# Swapping side chains in a minibinder against an SDR oxidoreductase

A phenylalanine juts from a helix of the target, an SDR family NAD(P)-dependent oxidoreductase from Alphaproteobacteria, near an open strand edge. The 71-residue starting binder lays a helix against this ring and pairs its third strand with that edge. Every structure and outcome here is a computed view of the interface, not a laboratory measurement.

Target sequence: MAMLDGKTVLLTGATGHIAYSTSKAAVVAFTLNLARDYAPDGIRVNAVASGEVRTPMLESNLARTGCGLDDLTALVTYGRIGEPEEIAALTAFLASDEAGYLCGSVVEITGAQAVA

Starting binder: MRSDDFYTNYYDNESLSSSSDDILEDILRKIREVFDDVNFTVSKTSDDAFVVELSLDDDSFGDLYIVIAVR

Each trial modifies the reference, meaning the best design so far.

## Trial 1: Asp26 to Gly

Swapping Asp26 to Gly in the binder's second helix is predicted to be harmless. The aspartate's hydrogen bond to target Tyr38 gives way to a faint contact, the pose shifts, and binder Lys30 loses its own bond to that tyrosine. These bonds appear dispensable, but with no gain the reference stands.

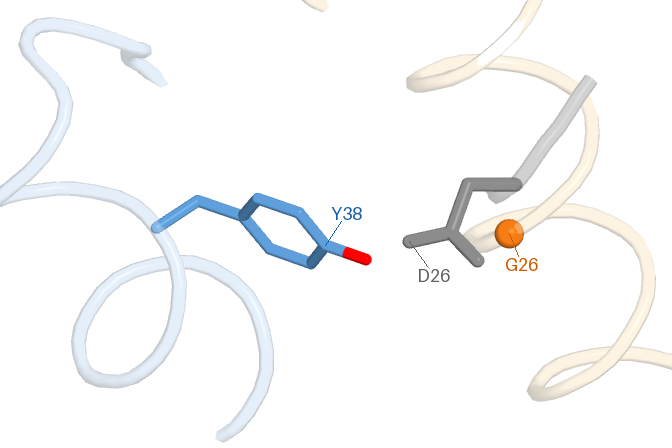
Asp26 to Gly beside target Tyr38, with the old side chain gray, the new one orange and the target blue. Each close-up shows one of several predicted models, with close polar atoms joined by dashes; a bond that most other predictions lack is treated as absent in the text.

## Trial 2: Phe61 to Gly

Phe61 to Gly, in a binder loop, scores level with the reference and is not kept. The ring has no stable partner, and glycine only grazes target Gly51 and Glu52. The binder resettles, bringing its Leu56 and Asp58 against target Tyr20 and its Leu64 against target Lys24, without net benefit.

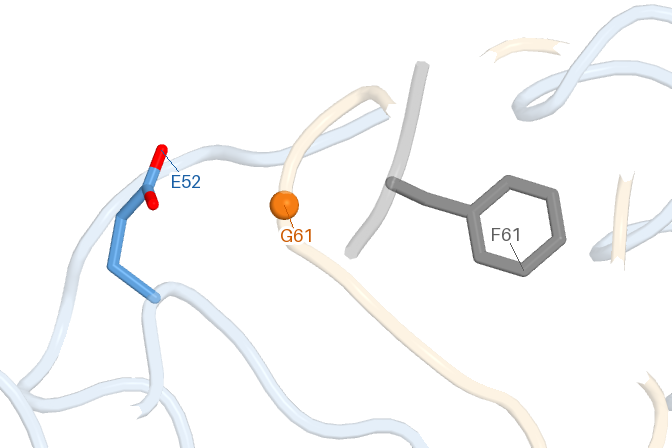
Phe61 to Gly near target Glu52, with the old binder laid onto the new pose.

## Trial 3: Val67 to His

Val67 to His, in the binder's third strand, is predicted to impair binding. Valine pairs its backbone with target Asn46 and nestles against Thr91, Leu94 and Ala95, whereas histidine only skims the target. As the pose moves, binder Asp63 loses its bonds to target Ser50, and binder Tyr65 leaves target Val48. A larger, polar ring probably fits this mostly nonpolar patch poorly, so valine stays.

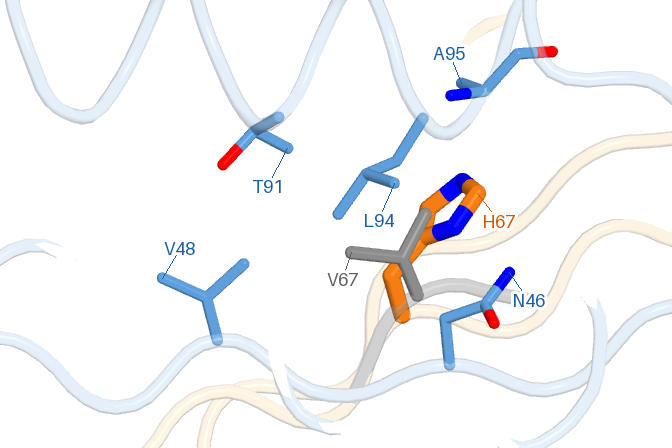
Val67 to His with target Asn46, Val48, Thr91, Leu94 and Ala95.

## Trial 4: Ile23 to Val

For Ile23 to Val, in the binder's second helix, the predicted effect is neutral. Both side chains rest on target Tyr38 and Ile43 despite a change of pose, suggesting that the extra carbon matters little. The reference keeps isoleucine.

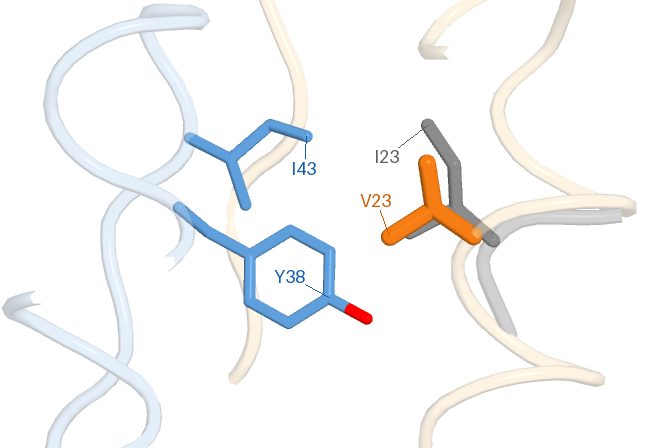
Ile23 to Val beside target Tyr38 and Ile43.

## Trial 5: Lys30 to Leu

With Lys30 to Leu in the same helix, the design is predicted to bind better. Leucine keeps the contact with target Phe30 but gives up a salt bridge to Asp37 and a hydrogen bond to Tyr38. The pose adjusts, so that binder Leu56 and Phe61 meet target Tyr20, and Phe61 also reaches target Gly51. A nonpolar neighbor may suit the target's phenylalanine better, though the new loop contacts could contribute too. This design becomes the reference.

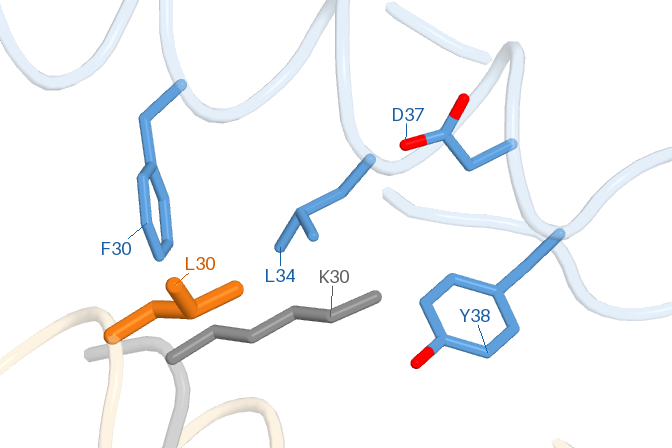
Lys30 to Leu with target Phe30, Leu34, Asp37 and Tyr38.

## Trial 6: Asp4 to Leu and Asp36 to Arg

Together, Asp4 to Leu and Asp36 to Arg leave predicted binding about unchanged. Neither binder loop position holds on to the target before or after, which may explain the tolerance. Binder Arg71 gains a backbone hydrogen bond with target Gly42, but neither swap is carried forward.

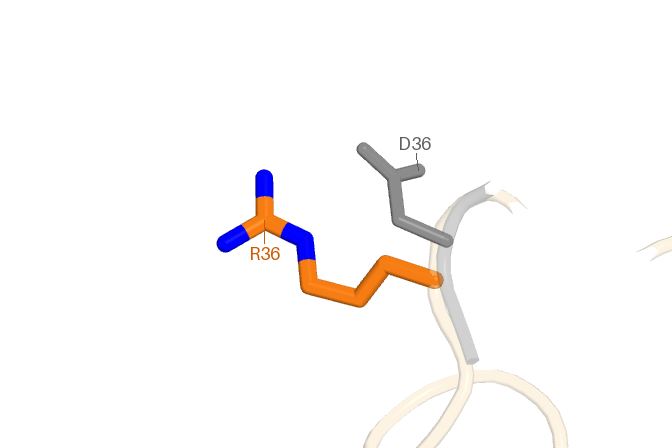
Asp36 to Arg, with no target residue close enough to draw.

## Trial 7: Ser3 to Arg and Ser60 to Pro

The binder loop swaps Ser3 to Arg and Ser60 to Pro score below the reference. Position 3 has no lasting contact either way. Proline loses serine's light touch on target Gly16 and Tyr20, and binder Phe61 comes away from target Thr110. Proline may constrain the loop unfavorably, although its effect is not isolated. Both swaps are dropped.

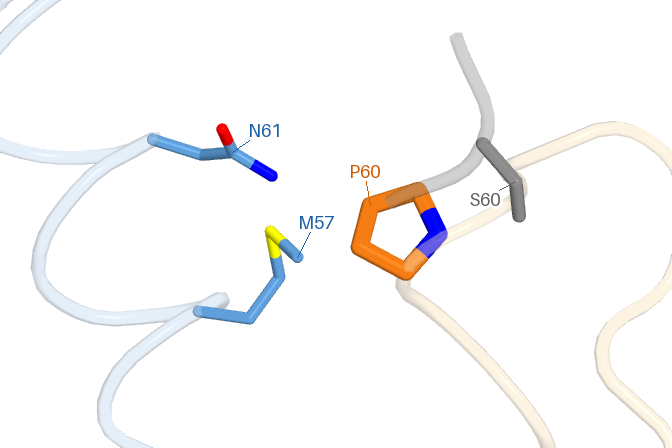
Ser60 to Pro near target Met57 and Asn61, with the old binder laid onto the new pose.

## Trial 8: Ile68 to Val

Ile68 to Val, in the binder's third strand, is predicted to be harmless. Either branched side chain lies against target Val45. Binder Phe61 picks up target His17 and binder Arg71 bonds to the backbone of target Gly42, while binder Ala69 loses its packing against target Arg44. The reference is unchanged.

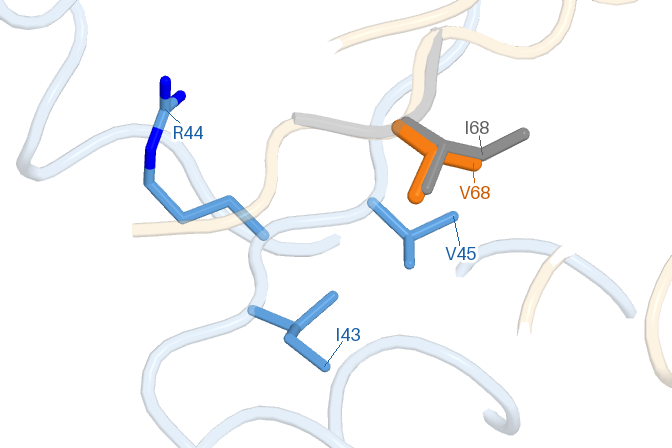
Ile68 to Val alongside target Ile43, Arg44 and Val45.

## Trial 9: Leu56 to Ile and Leu64 to Met

For Leu56 to Ile with Leu64 to Met, the predicted effect is negative. In the binder's loop, isoleucine leaves target Tyr20 and merely brushes Ser23. In its third strand, methionine retains target Lys24, Val27 and Ala49 but loses Tyr20 and Ser23. Binder Phe61 also parts from target Thr110. Thinner packing on the target helix is a plausible cause, and neither swap is kept.

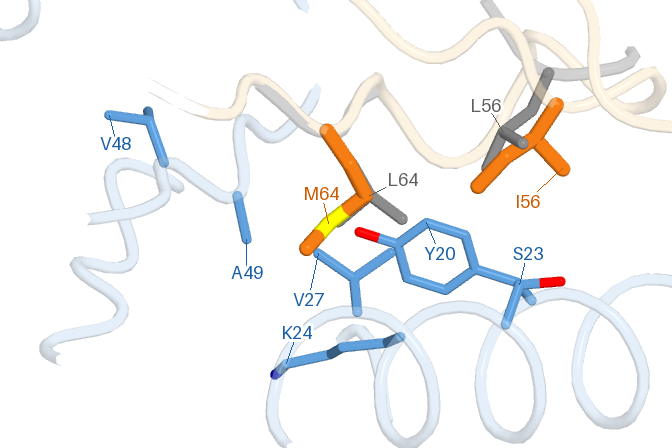
Leu64 to Met and Leu56 to Ile with target Tyr20, Ser23, Lys24, Val27, Val48 and Ala49.

## Trial 10: Ser3 to Arg, Asp21 to Arg and Leu64 to Phe

A binder carrying Ser3 to Arg, Asp21 to Arg and Leu64 to Phe scores on a par with the reference, which stays. Loop position 3 and helix position 21 form no stable contacts in either version. Phenylalanine covers the same target residues as leucine, namely Tyr20, Ser23, Lys24, Val27 and Ala49, so this patch seems to have room for a ring.

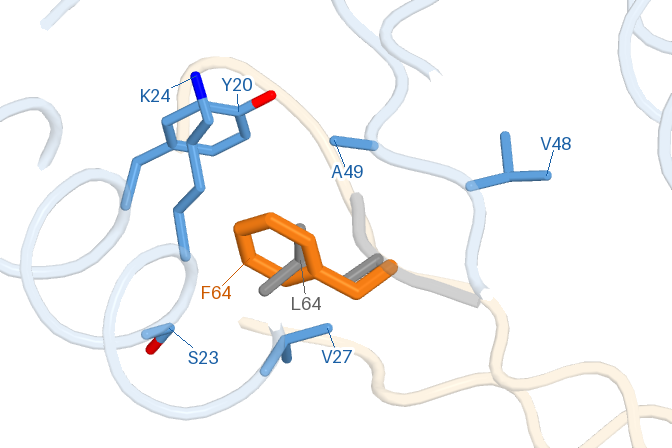
Leu64 to Phe among target Tyr20, Ser23, Lys24, Val27, Val48 and Ala49.

## Trial 11: Val67 to Asn and Ile68 to Trp

With Val67 to Asn and Ile68 to Trp, the binder is predicted to bind far worse. In the reference, valine contacts target Asn46, Thr91, Leu94 and Ala95, and isoleucine contacts Val45. The variant cannot be placed reliably, so its contacts are unknown. A polar amide next to a bulky indole could disrupt the strand's fit, but neither can be blamed alone. Both are discarded.

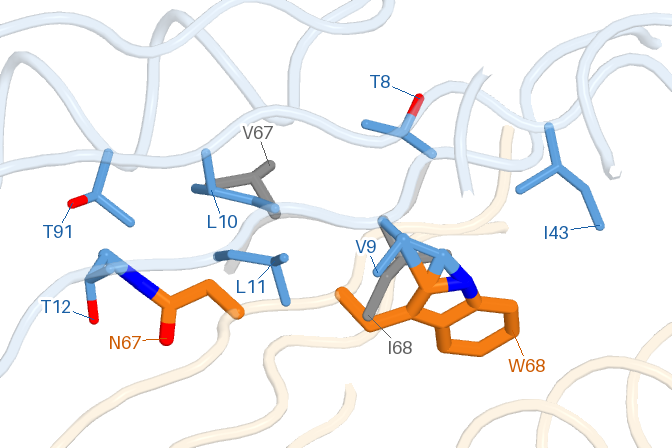
Val67 to Asn and Ile68 to Trp with target Thr8, Val9, Leu10, Leu11, Thr12, Ile43 and Thr91.

## Trial 12: Leu56 to Ser, Asp63 to Pro and Leu64 to Phe

Combining Leu56 to Ser, Asp63 to Pro and Leu64 to Phe is predicted to improve binding. Serine trades target Tyr20 for a glancing contact with Met57. Proline loses the backbone pairing with target Ser50 but keeps another hydrogen bond to it, and phenylalanine preserves leucine's contacts. Binder Phe61 moves from target Tyr20, Gly51 and Thr110 to Ser23, while binder Ile23 gains target Asp41 and binder Arg71 bonds with target Gly42.

Proline might stiffen the entry to the third strand, but no single swap can be credited. All three enter the new reference.

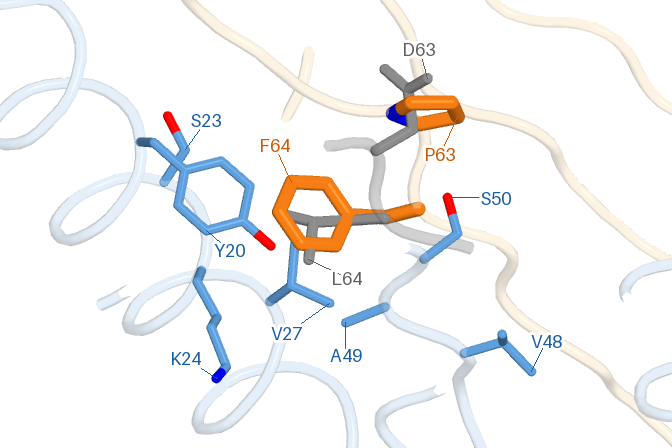
Leu64 to Phe and Asp63 to Pro with target Tyr20, Ser23, Lys24, Val27, Val48, Ala49 and Ser50.

## Trial 13: Arg71 to Lys

At the binder's C terminus, Arg71 to Lys has a neutral predicted effect and is not adopted. Both residues touch target Gly42 and bond with it through the backbone, which probably makes the side chain secondary. Binder Ala69 regains packing with target Arg44 as binder Ile68 loses target Val45.

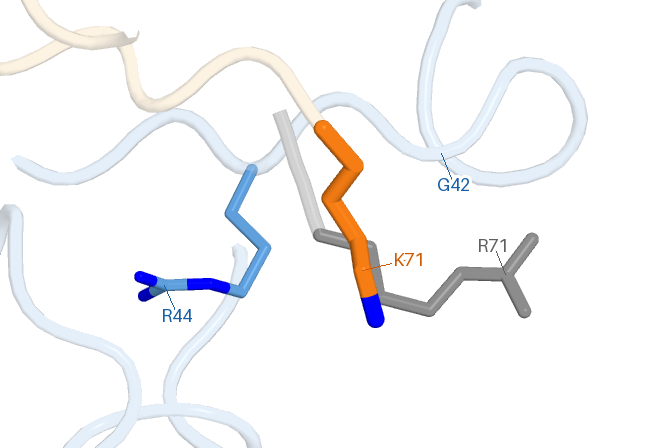
Arg71 to Lys near target Gly42 and Arg44.

## Trial 14: Phe35 to Met and Asp59 to Asn

Phe35 to Met and Asp59 to Asn, both in binder loops, are jointly predicted to be harmful. Phenylalanine covers target Ala26, Val27 and Phe30, while methionine scarcely reaches Val27. Position 59 remains marginal, brushing target Asn61 and now Met57. Binder Ile23 and Ile68 lose target Asp41 and Val45 respectively, although binder Ala69 gains target Arg44. The missing aromatic packing is a likely but unproven cause, and the reference stands.

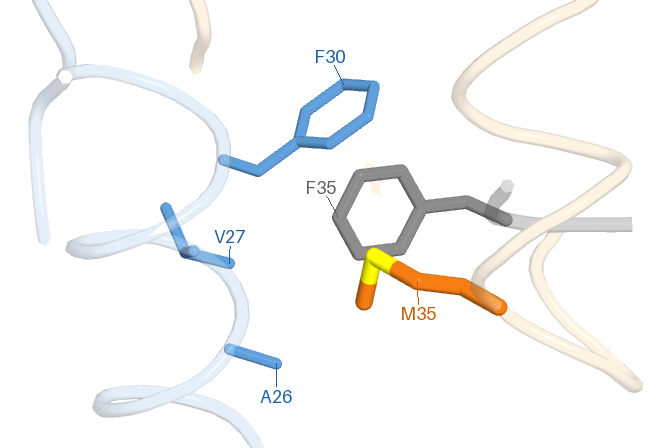
Phe35 to Met beside target Ala26, Val27 and Phe30.

## Trial 15: Met1 to Pro and Ile68 to Val

Met1 to Pro with Ile68 to Val scores above the reference and replaces it. The binder's first residue has no settled contact either way, and valine meets target Val45 as isoleucine does. Binder Phe35 loses target Ala26, and binder Pro63 loses its earlier hydrogen bond to target Ser50, though their backbones pair in this design. The contacts do not explain the gain, and Ile68 to Val alone is neutral on an earlier reference.

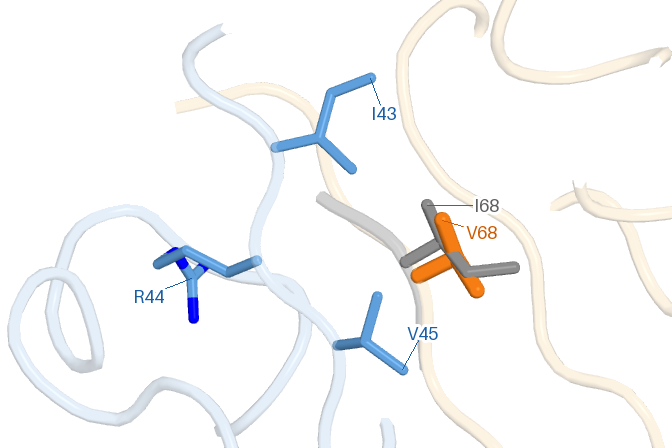
Ile68 to Val with target Ile43, Arg44 and Val45.

## Trial 16: Ser60 to Pro and Ile66 to Leu

Ser60 to Pro plus Ile66 to Leu is predicted to impair binding. Proline forfeits light contacts with target Ala19, Tyr20 and Ser23, and binder strand position 66 moves from target Phe30 to Thr31 and Val45. In the altered pose, binder Ile23, Ile27 and Val51 lose contacts, while Phe35, Pro63 and Ala69 gain some. Proline at 60 again accompanies a decline, but leaving the target's phenylalanine may also matter. Neither swap is kept.

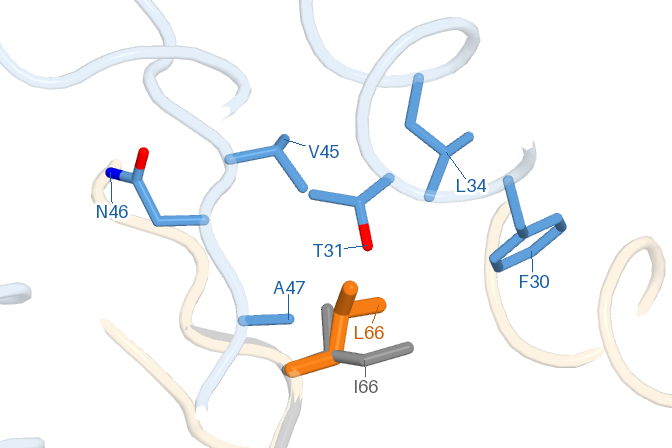
Ile66 to Leu with target Phe30, Thr31, Leu34, Val45, Asn46 and Ala47.

## The resulting binder and what the target wants

The best design comes from trial 15 and carries Met1 to Pro, Lys30 to Leu, Leu56 to Ser, Asp63 to Pro, Leu64 to Phe and Ile68 to Val. It is predicted to bind far better than the start, with a confidently modelled interface.

Final binder: PRSDDFYTNYYDNESLSSSSDDILEDILRLIREVFDDVNFTVSKTSDDAFVVELSSDDDSFGPFYIVVAVR

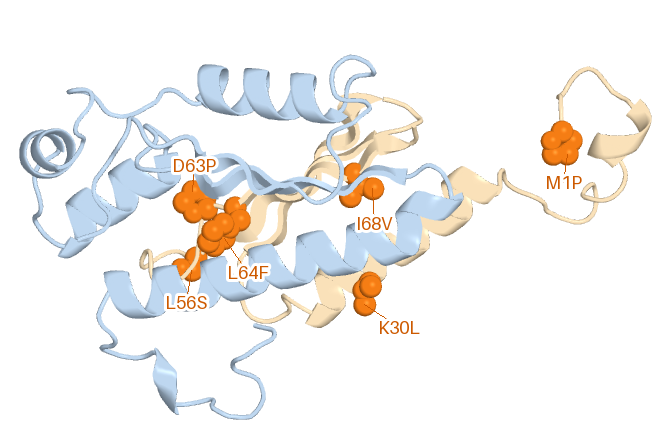
The whole final complex, with the target pale blue, the binder pale orange and side chains that differ from the start as orange spheres.

The predictions favor a binder that pairs its backbone along the target's strand edge, with binder residues 63, 65, 67, 69 and 71 meeting target Ser50, Val48, Asn46, Arg44 and Gly42. On that binder strand they favor leucine or phenylalanine at 64, valine at 67, and valine or isoleucine at 68, with Tyr65 lying over target Val48, Ile87 and Thr91. Proline at 63 is supported only in combination.

They also favor nonpolar cover for target Phe30, supplied by binder Leu30, Ile31, Val34, Phe35 and Ile66, and branched nonpolar side chains at binder positions 23 and 27 against target Tyr38 and Ile43. The clearest thing to avoid in the binder is histidine at 67. Combined swaps also argue against asparagine at 67 with tryptophan at 68, methionine at 35 or 64, and proline at 60.